Side-chain edits in a minibinder designed against bacterial RidA

Target, the enamine deaminase RidA: MTAVNPPTLAKAVGYSHAWEVQGGKILYLAGQVAFDKDSKVVGKGNIVAQFRQICENLRAVLQSRAGQMNDIVKLNIFVLDKADYQAHGKEIGAVYREYFGKHYPAMTLVEVKGLYDEDQGCLLEIEGVAILD

Starting binder, 71 residues: SRYLNARVAEEIKRLVREQVPDLFDSDDELQDYVDSFIDALEAGNEDAIAGFAMMFGLSPEEVERFRRKVQ

Folding the sequences together gives this model.
Amino acid sequence: MTAVNPPTLAKAVGYSHAWEVQGGKILYLAGQVAFDKDSKVVGKGNIVAQFRQICENLRAVLQSRAGQMNDIVKLNIFVLDKADYQAHGKEIGAVYREYFGKHYPAMTLVEVKGLYDEDQGCLLEIEGVAILD
Amino acid sequence: SRYLNARVAEEIKRLVREQVPDLFDSDDELQDYVDSFIDALEAGNEDAIAGFAMMFGLSPEEVERFRRKVQ
């Protein structure tokens, strides 16, 4: 797998412009919210705690297939409140590095009007694509 | 000015090395990202500033301090 960051584009900060992949198994990751095993929201009102729980859930999916977080080549991040996400950028960045290290998938981050599970206190949702050997 | 931004760049690089010591593979790479962050601060590009803050491990207070130094 190879990150693709053309010098003719603006510097990609905290993501890659693309990932080139040849071969492997494609793992389509369903959107994760900050649910624990019992579908209870972890970290109500705390976007950093919810980001951490989502990373744990994604890691559990990857590990069930003998994969790792670095196998993820695309993330789509849906937040209810972009300002809240950005205000906690230091803490979210620290959690990100704990799970992804120096790995930066291609990413989309957008503010959305609603999430399916927002009435339970979910603040964000993350889906993605991984490539397994 | 160029000299002011060079001093700000060295301060940011020192802080990034403290907060995220293995973020970049070389000092040239770190310098390139730090220069781009200073450009974003000067332009008032809030989405880019937020992205750099997350990558560099900068608090909102640290971002504001650097914003003032480049203006």

The site on RidA combined a loop carrying Lys11, Ala12 and Val13, a helical stretch from Lys82 to Arg97, and a second loop carrying Lys102 and Tyr104. In the starting design, binder helix 3 lay against Val13, Tyr104 and the helical stretch, helix 2 met Lys11, and a binder loop reached Arg97 and Lys102.

All structures and binding effects described here were predicted computationally, and none was measured in a laboratory. Each step made an edit to the working design, the best binder up to that point, and was compared with it.

1. Changing binder methionine 54 to asparagine greatly reduced predicted binding. In helix 3, Met54 had rested against target Tyr85, Gly89 and Ile92 and made a backbone hydrogen bond to Arg97. The variant could not be placed reliably on the target, possibly because asparagine was too short to reach this surface. Met54 was retained.

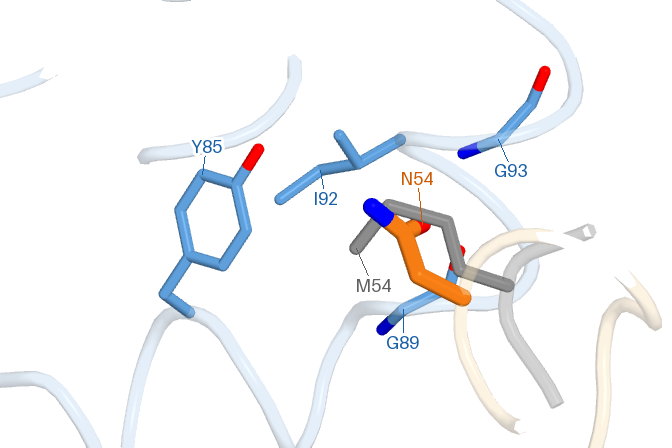
Methionine 54 to asparagine, with the old side chain in gray, the new one in orange, and target Tyr85, Gly89, Ile92 and Gly93 in blue. These views use one predicted model apiece and draw its polar contacts as dashes; a bond that most other predictions lack is treated as absent in the text.

2. The edit of aspartate 32 to alanine, in binder helix 2, was expected to hurt binding. Asp32 had formed a salt bridge with target Lys11, which an uncharged methyl group cannot do. Losing that charge pair probably explained why the modelled complex became uncertain, and the edit was dropped.

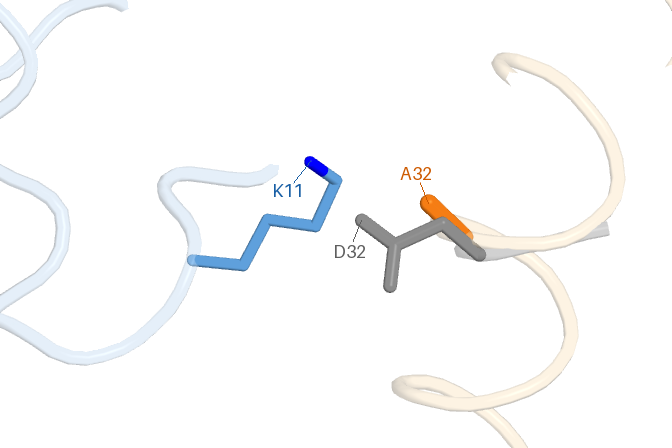
Aspartate 32 to alanine, beside target Lys11.

3. With phenylalanine 24 changed to tyrosine, the binder underperformed badly in silico. Phe24, in a loop, had only grazed target Lys102, yet adding a hydroxyl left no dependable binding arrangement. So slight a contact did not explain the loss. Phe24 stayed.

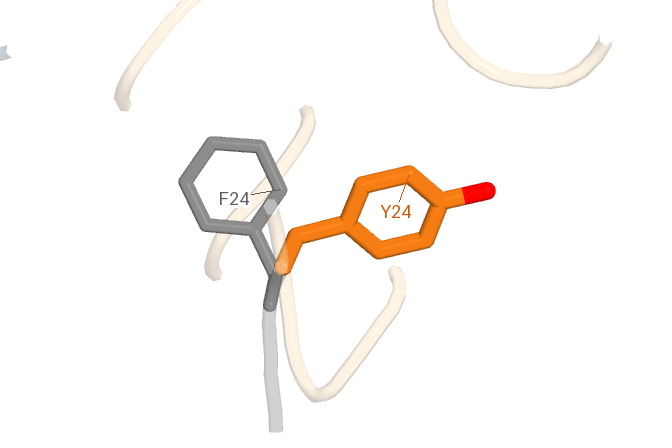
Phenylalanine 24 to tyrosine, with no target residue near enough to be drawn.

4. Editing aspartate 22 to proline made the binder much less likely to bind, by the model. The backbone of this loop residue had hydrogen-bonded to target Lys102, whereas the variant had no well-defined position on the target. Proline restricts the backbone and lacks an amide hydrogen, so it may have distorted the loop. The edit was discarded.

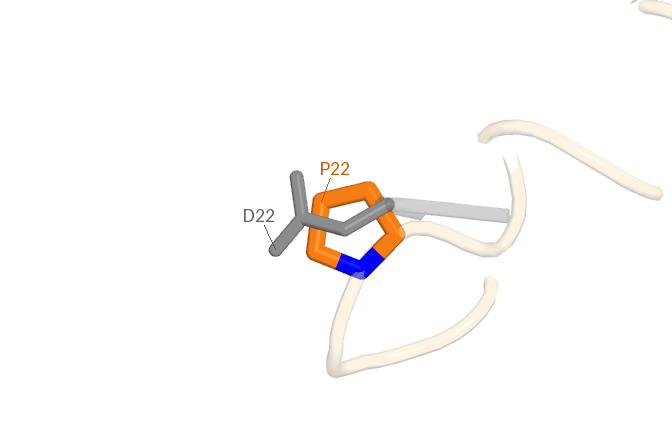
Aspartate 22 to proline, with no target residue in drawing range.

5. Predicted binding fell sharply when binder phenylalanine 52 was changed to isoleucine. The ring, in helix 3, had lain against target Val13, and without it the complex was no longer modelled with confidence. Isoleucine is also hydrophobic, which suggested that size or shape mattered here. Phe52 was kept.

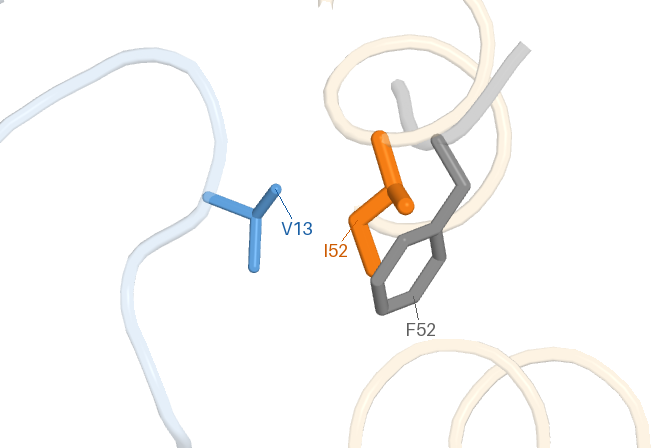
Phenylalanine 52 to isoleucine, beside target Val13.

6. Changing glycine 51 to alanine, also in binder helix 3, improved predicted binding. Gly51 had scarcely reached target Val13, whereas the new methyl group packed against it, although binder Asp22 lost its backbone hydrogen bond to target Lys102. Alanine plausibly filled a small gap and steadied the helix. Ala51 entered the working design.

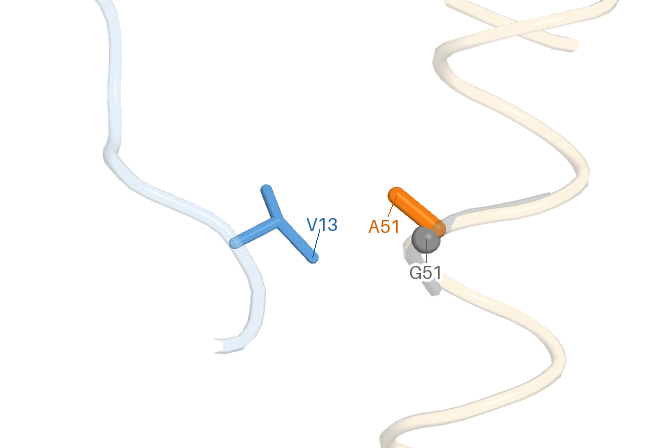
Glycine 51 to alanine, beside target Val13.

7. The edit of binder tyrosine 33 to phenylalanine left predicted binding essentially unchanged. In the working design, this helix 2 residue leaned on target Lys11 and hydrogen-bonded to the backbone of Ala12. Phenylalanine preserved only the packing, so the hydroxyl appeared dispensable. The edit was not carried forward.

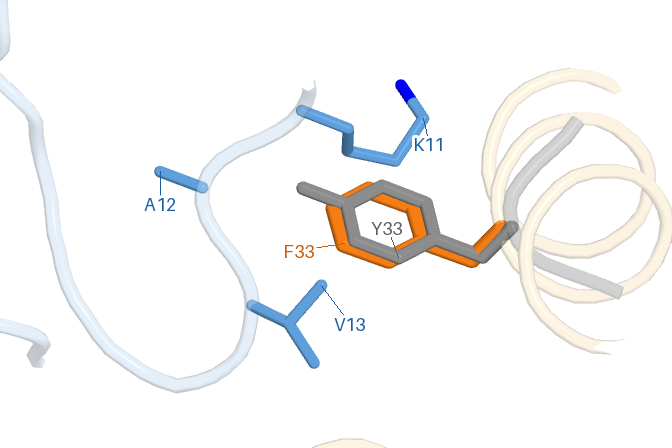
Tyrosine 33 to phenylalanine, with target Lys11, Ala12 and Val13.

8. With glutamate 62 changed to alanine, the binder performed about as well in silico. Glu62, in helix 4, had only brushed target Lys90, and alanine made no consistent contact with the target. The charge seemed to contribute little at this edge of the interface, and the working design stayed as it was.

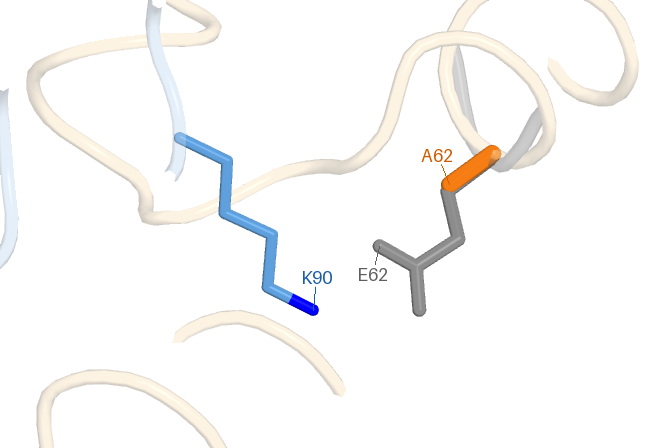
Glutamate 62 to alanine, near target Lys90.

9. Changing phenylalanine 52 to leucine made the binder less likely to bind, by the model. Leucine still met target Val13, as binder Tyr33 now did, but binder Ser36 lost its contact with target Lys11. The smaller side chain may have let the neighboring packing shift unfavorably. The edit was set aside.

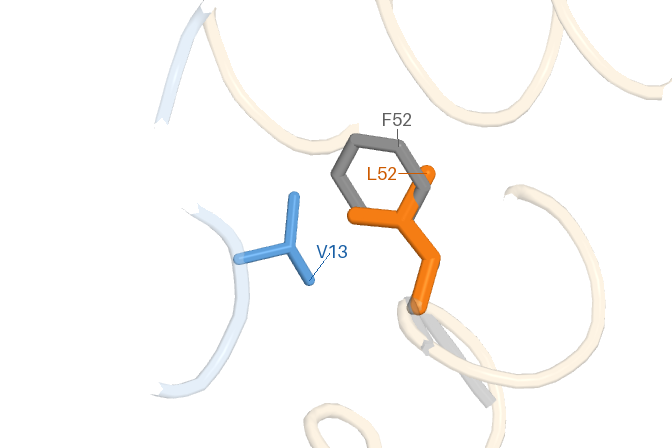
Phenylalanine 52 to leucine, beside target Val13.

10. The edit of aspartate 47 to tryptophan, in binder helix 3, was expected to hurt binding severely. Asp47 had made a salt bridge with target Lys82 and a hydrogen bond to Gln86. Tryptophan lost both and offered only a glancing contact with target Leu109, apparently a poor exchange at this polar patch. Asp47 remained.

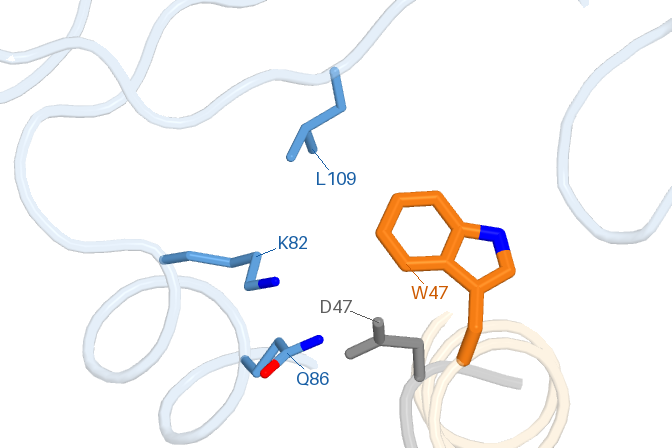
Aspartate 47 to tryptophan, with target Lys82, Gln86 and Leu109.

11. Editing binder alanine 51 to valine greatly reduced predicted binding. Valine still touched target Val13, and binder Asp22, Tyr33 and Met54 gained contacts with target Lys102, Val13 and Gly93, respectively. The contacts therefore did not explain the result. A branched side chain may have crowded the space or suited the helix less well, and Ala51 was retained.

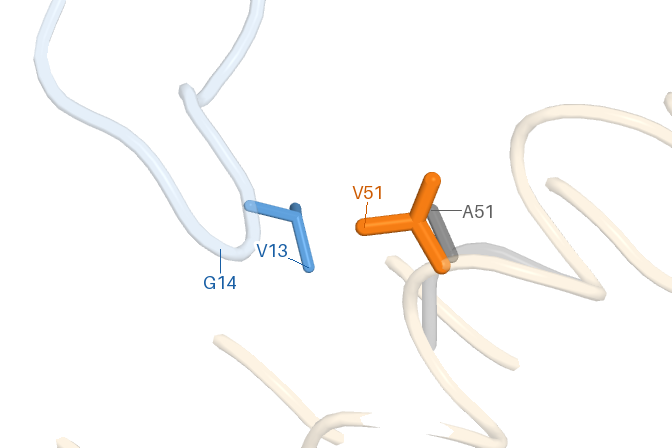
Alanine 51 to valine, with target Val13 and Gly14.

12. The binder underperformed in silico after valine 20 was changed to phenylalanine. At this loop position, both side chains lay against target Arg97. The larger ring found no new partner, and the contacts gave no clear reason for the decline. Val20 stayed.

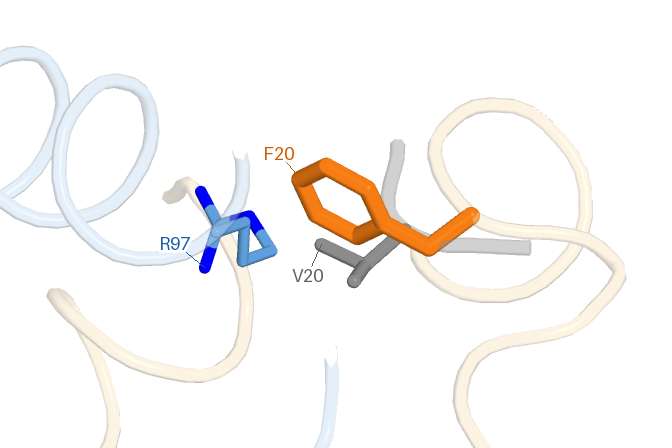
Valine 20 to phenylalanine, beside target Arg97.

13. Changing binder phenylalanine 52 to valine reduced predicted binding. Contact with target Val13 persisted, binder Tyr33 also reached that residue, and binder Asp22 recovered its backbone hydrogen bond to target Lys102. These additions seemingly could not make up for the missing ring, and the edit was dropped.

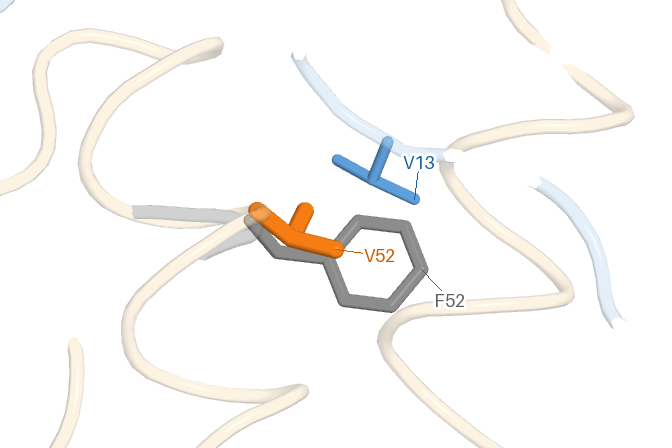
Phenylalanine 52 to valine, beside target Val13.

14. With tyrosine 33 changed to glutamate, the binder was far less likely to bind, by the model. Tyr33 had engaged target Lys11 and Ala12, but the variant found no reliable placement, despite a charge that could in principle pair with lysine. Since phenylalanine had been tolerated, the aromatic ring was probably the useful feature. Tyr33 was kept.

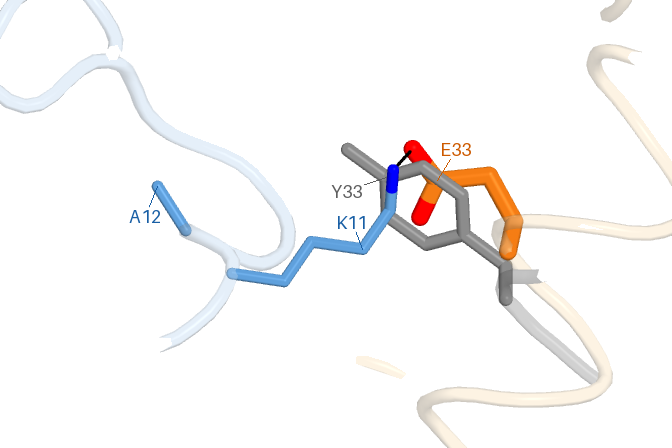
Tyrosine 33 to glutamate, with target Lys11 and Ala12.

15. The edit of binder methionine 54 to glutamine was expected to help binding. Glutamine kept the contact with target Gly89 and the backbone hydrogen bond to Arg97, while exchanging Tyr85 and Ile92 for Gly93. It carries the same amide as asparagine on a chain one carbon longer, and that reach may have let it lie along the helix surface exposed by the target's glycines. Gln54 joined Ala51 in the working design.

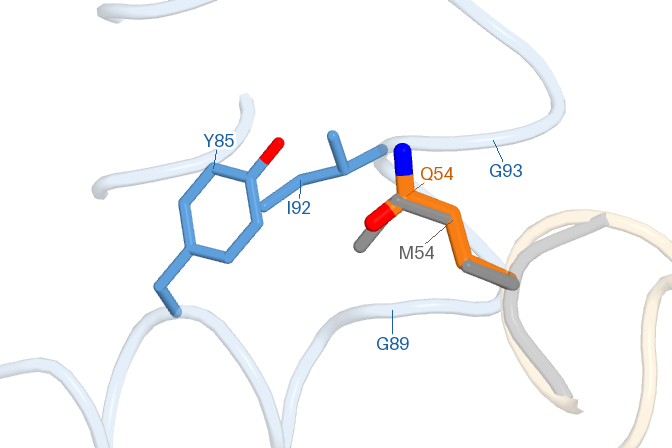
Methionine 54 to glutamine, with target Tyr85, Gly89, Ile92 and Gly93.

16. Editing phenylalanine 52 to methionine gave a binder that underperformed in silico. Methionine maintained the contact with target Val13, which binder Tyr33 also picked up, but binder Ala51 lost its own. A flexible chain apparently supported the packing less well than a broad, rigid ring. Phe52 remained.

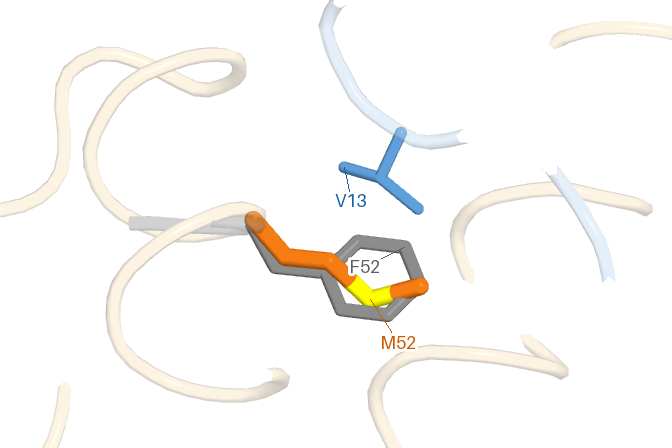
Phenylalanine 52 to methionine, beside target Val13.

17. Predicted binding dropped steeply when binder leucine 58 was changed to aspartate. Leu58, in a loop, had made only marginal contact with target Lys90, and the variant could not be positioned with confidence. That contact did not account for the loss, though leucine may have supported the binder's own fold. The edit was discarded.

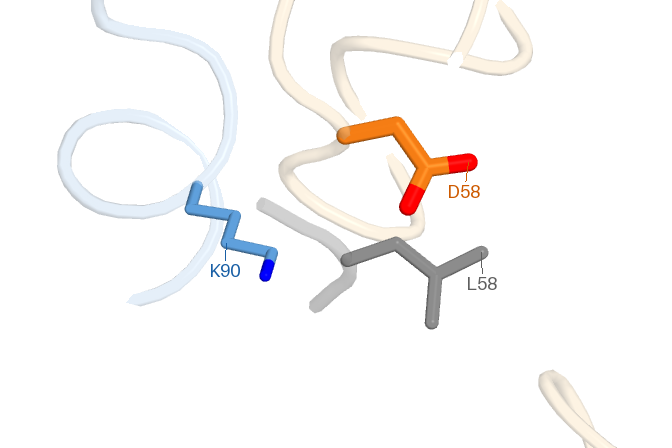
Leucine 58 to aspartate, near target Lys90.

18. Changing leucine 23 to tyrosine left the binder about as likely to bind, by the model. This loop residue had only skimmed target Lys102 and Tyr104, whereas tyrosine packed against both and made a backbone hydrogen bond to Lys102. Binder Gln54 also traded target Gly93 for packing and a hydrogen bond with Tyr85, while binder Asp25 lost its salt bridge to Lys102. The gains and losses may have cancelled, and Leu23 was retained.

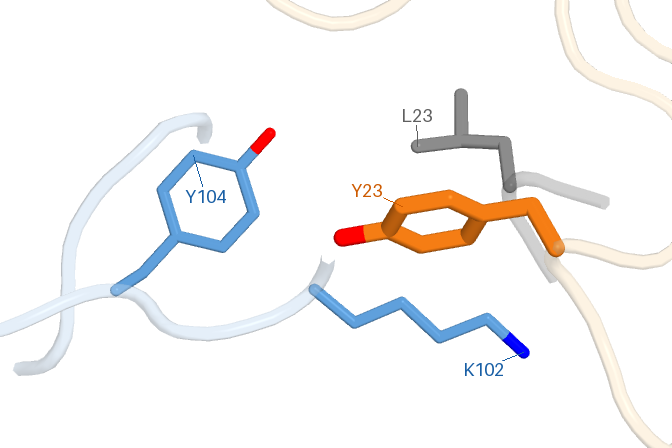
Leucine 23 to tyrosine, with target Lys102 and Tyr104.

19. With methionine 55 changed to leucine, the binder outperformed the working design in silico. Either residue, in helix 3, sat against target Val13 and Tyr104 and made a backbone hydrogen bond to Arg97. The contacts thus did not explain the gain, although the less flexible leucine may have fitted this hydrophobic patch more snugly. Leu55 was adopted.

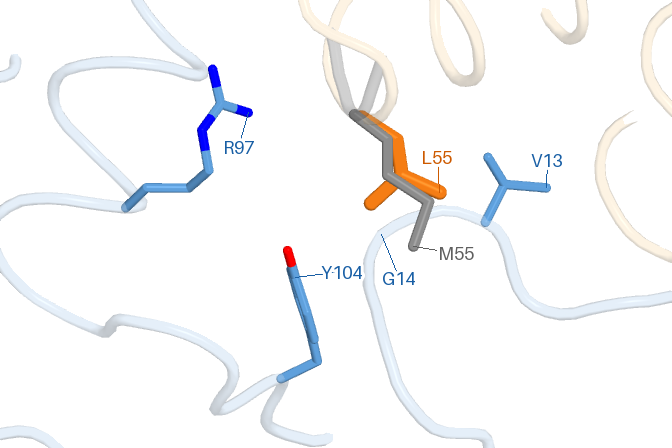
Methionine 55 to leucine, with target Val13, Gly14, Arg97 and Tyr104.

The best design combined glycine 51 to alanine, methionine 54 to glutamine and methionine 55 to leucine, all in helix 3. Its interface was modelled with confidence, and its predicted binding was greatly improved over the start.

Final binder: SRYLNARVAEEIKRLVREQVPDLFDSDDELQDYVDSFIDALEAGNEDAIAAFAQLFGLSPEEVERFRRKVQ

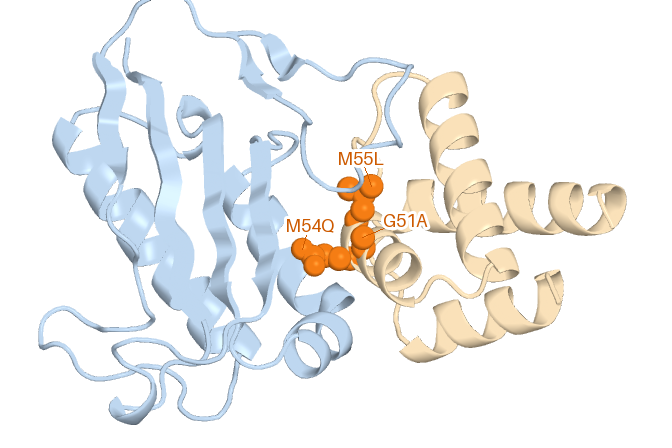
The whole final complex, with the target in pale blue, the binder in pale orange, and the side chains of Ala51, Gln54 and Leu55 as orange spheres.

Overall, the predictions favored a closely fitted hydrophobic group around target Val13: alanine at binder position 51, phenylalanine at 52 and leucine at 55, the last also meeting target Tyr104. At binder position 54 they favored glutamine, a long, neutral polar side chain that lay against target Tyr85, Gly89 and Gly93 in the final complex. Around this center, they favored acidic residues at binder positions 32 and 47, facing target Lys11 and Lys82, and an aromatic ring at 33 against Lys11. Binder Val20 met target Arg97, while Asp22 and Asp25 both engaged Lys102 in the final design.

The predictions argued against smaller, nonaromatic side chains at binder position 52, shortening 54 to asparagine, enlarging 51 to valine or 20 to phenylalanine, and placing proline at 22. They also argued against giving up the acids at 32 and 47 or the ring at 33, and favored keeping binder Phe24 and Leu58, even though those residues hardly reached the target.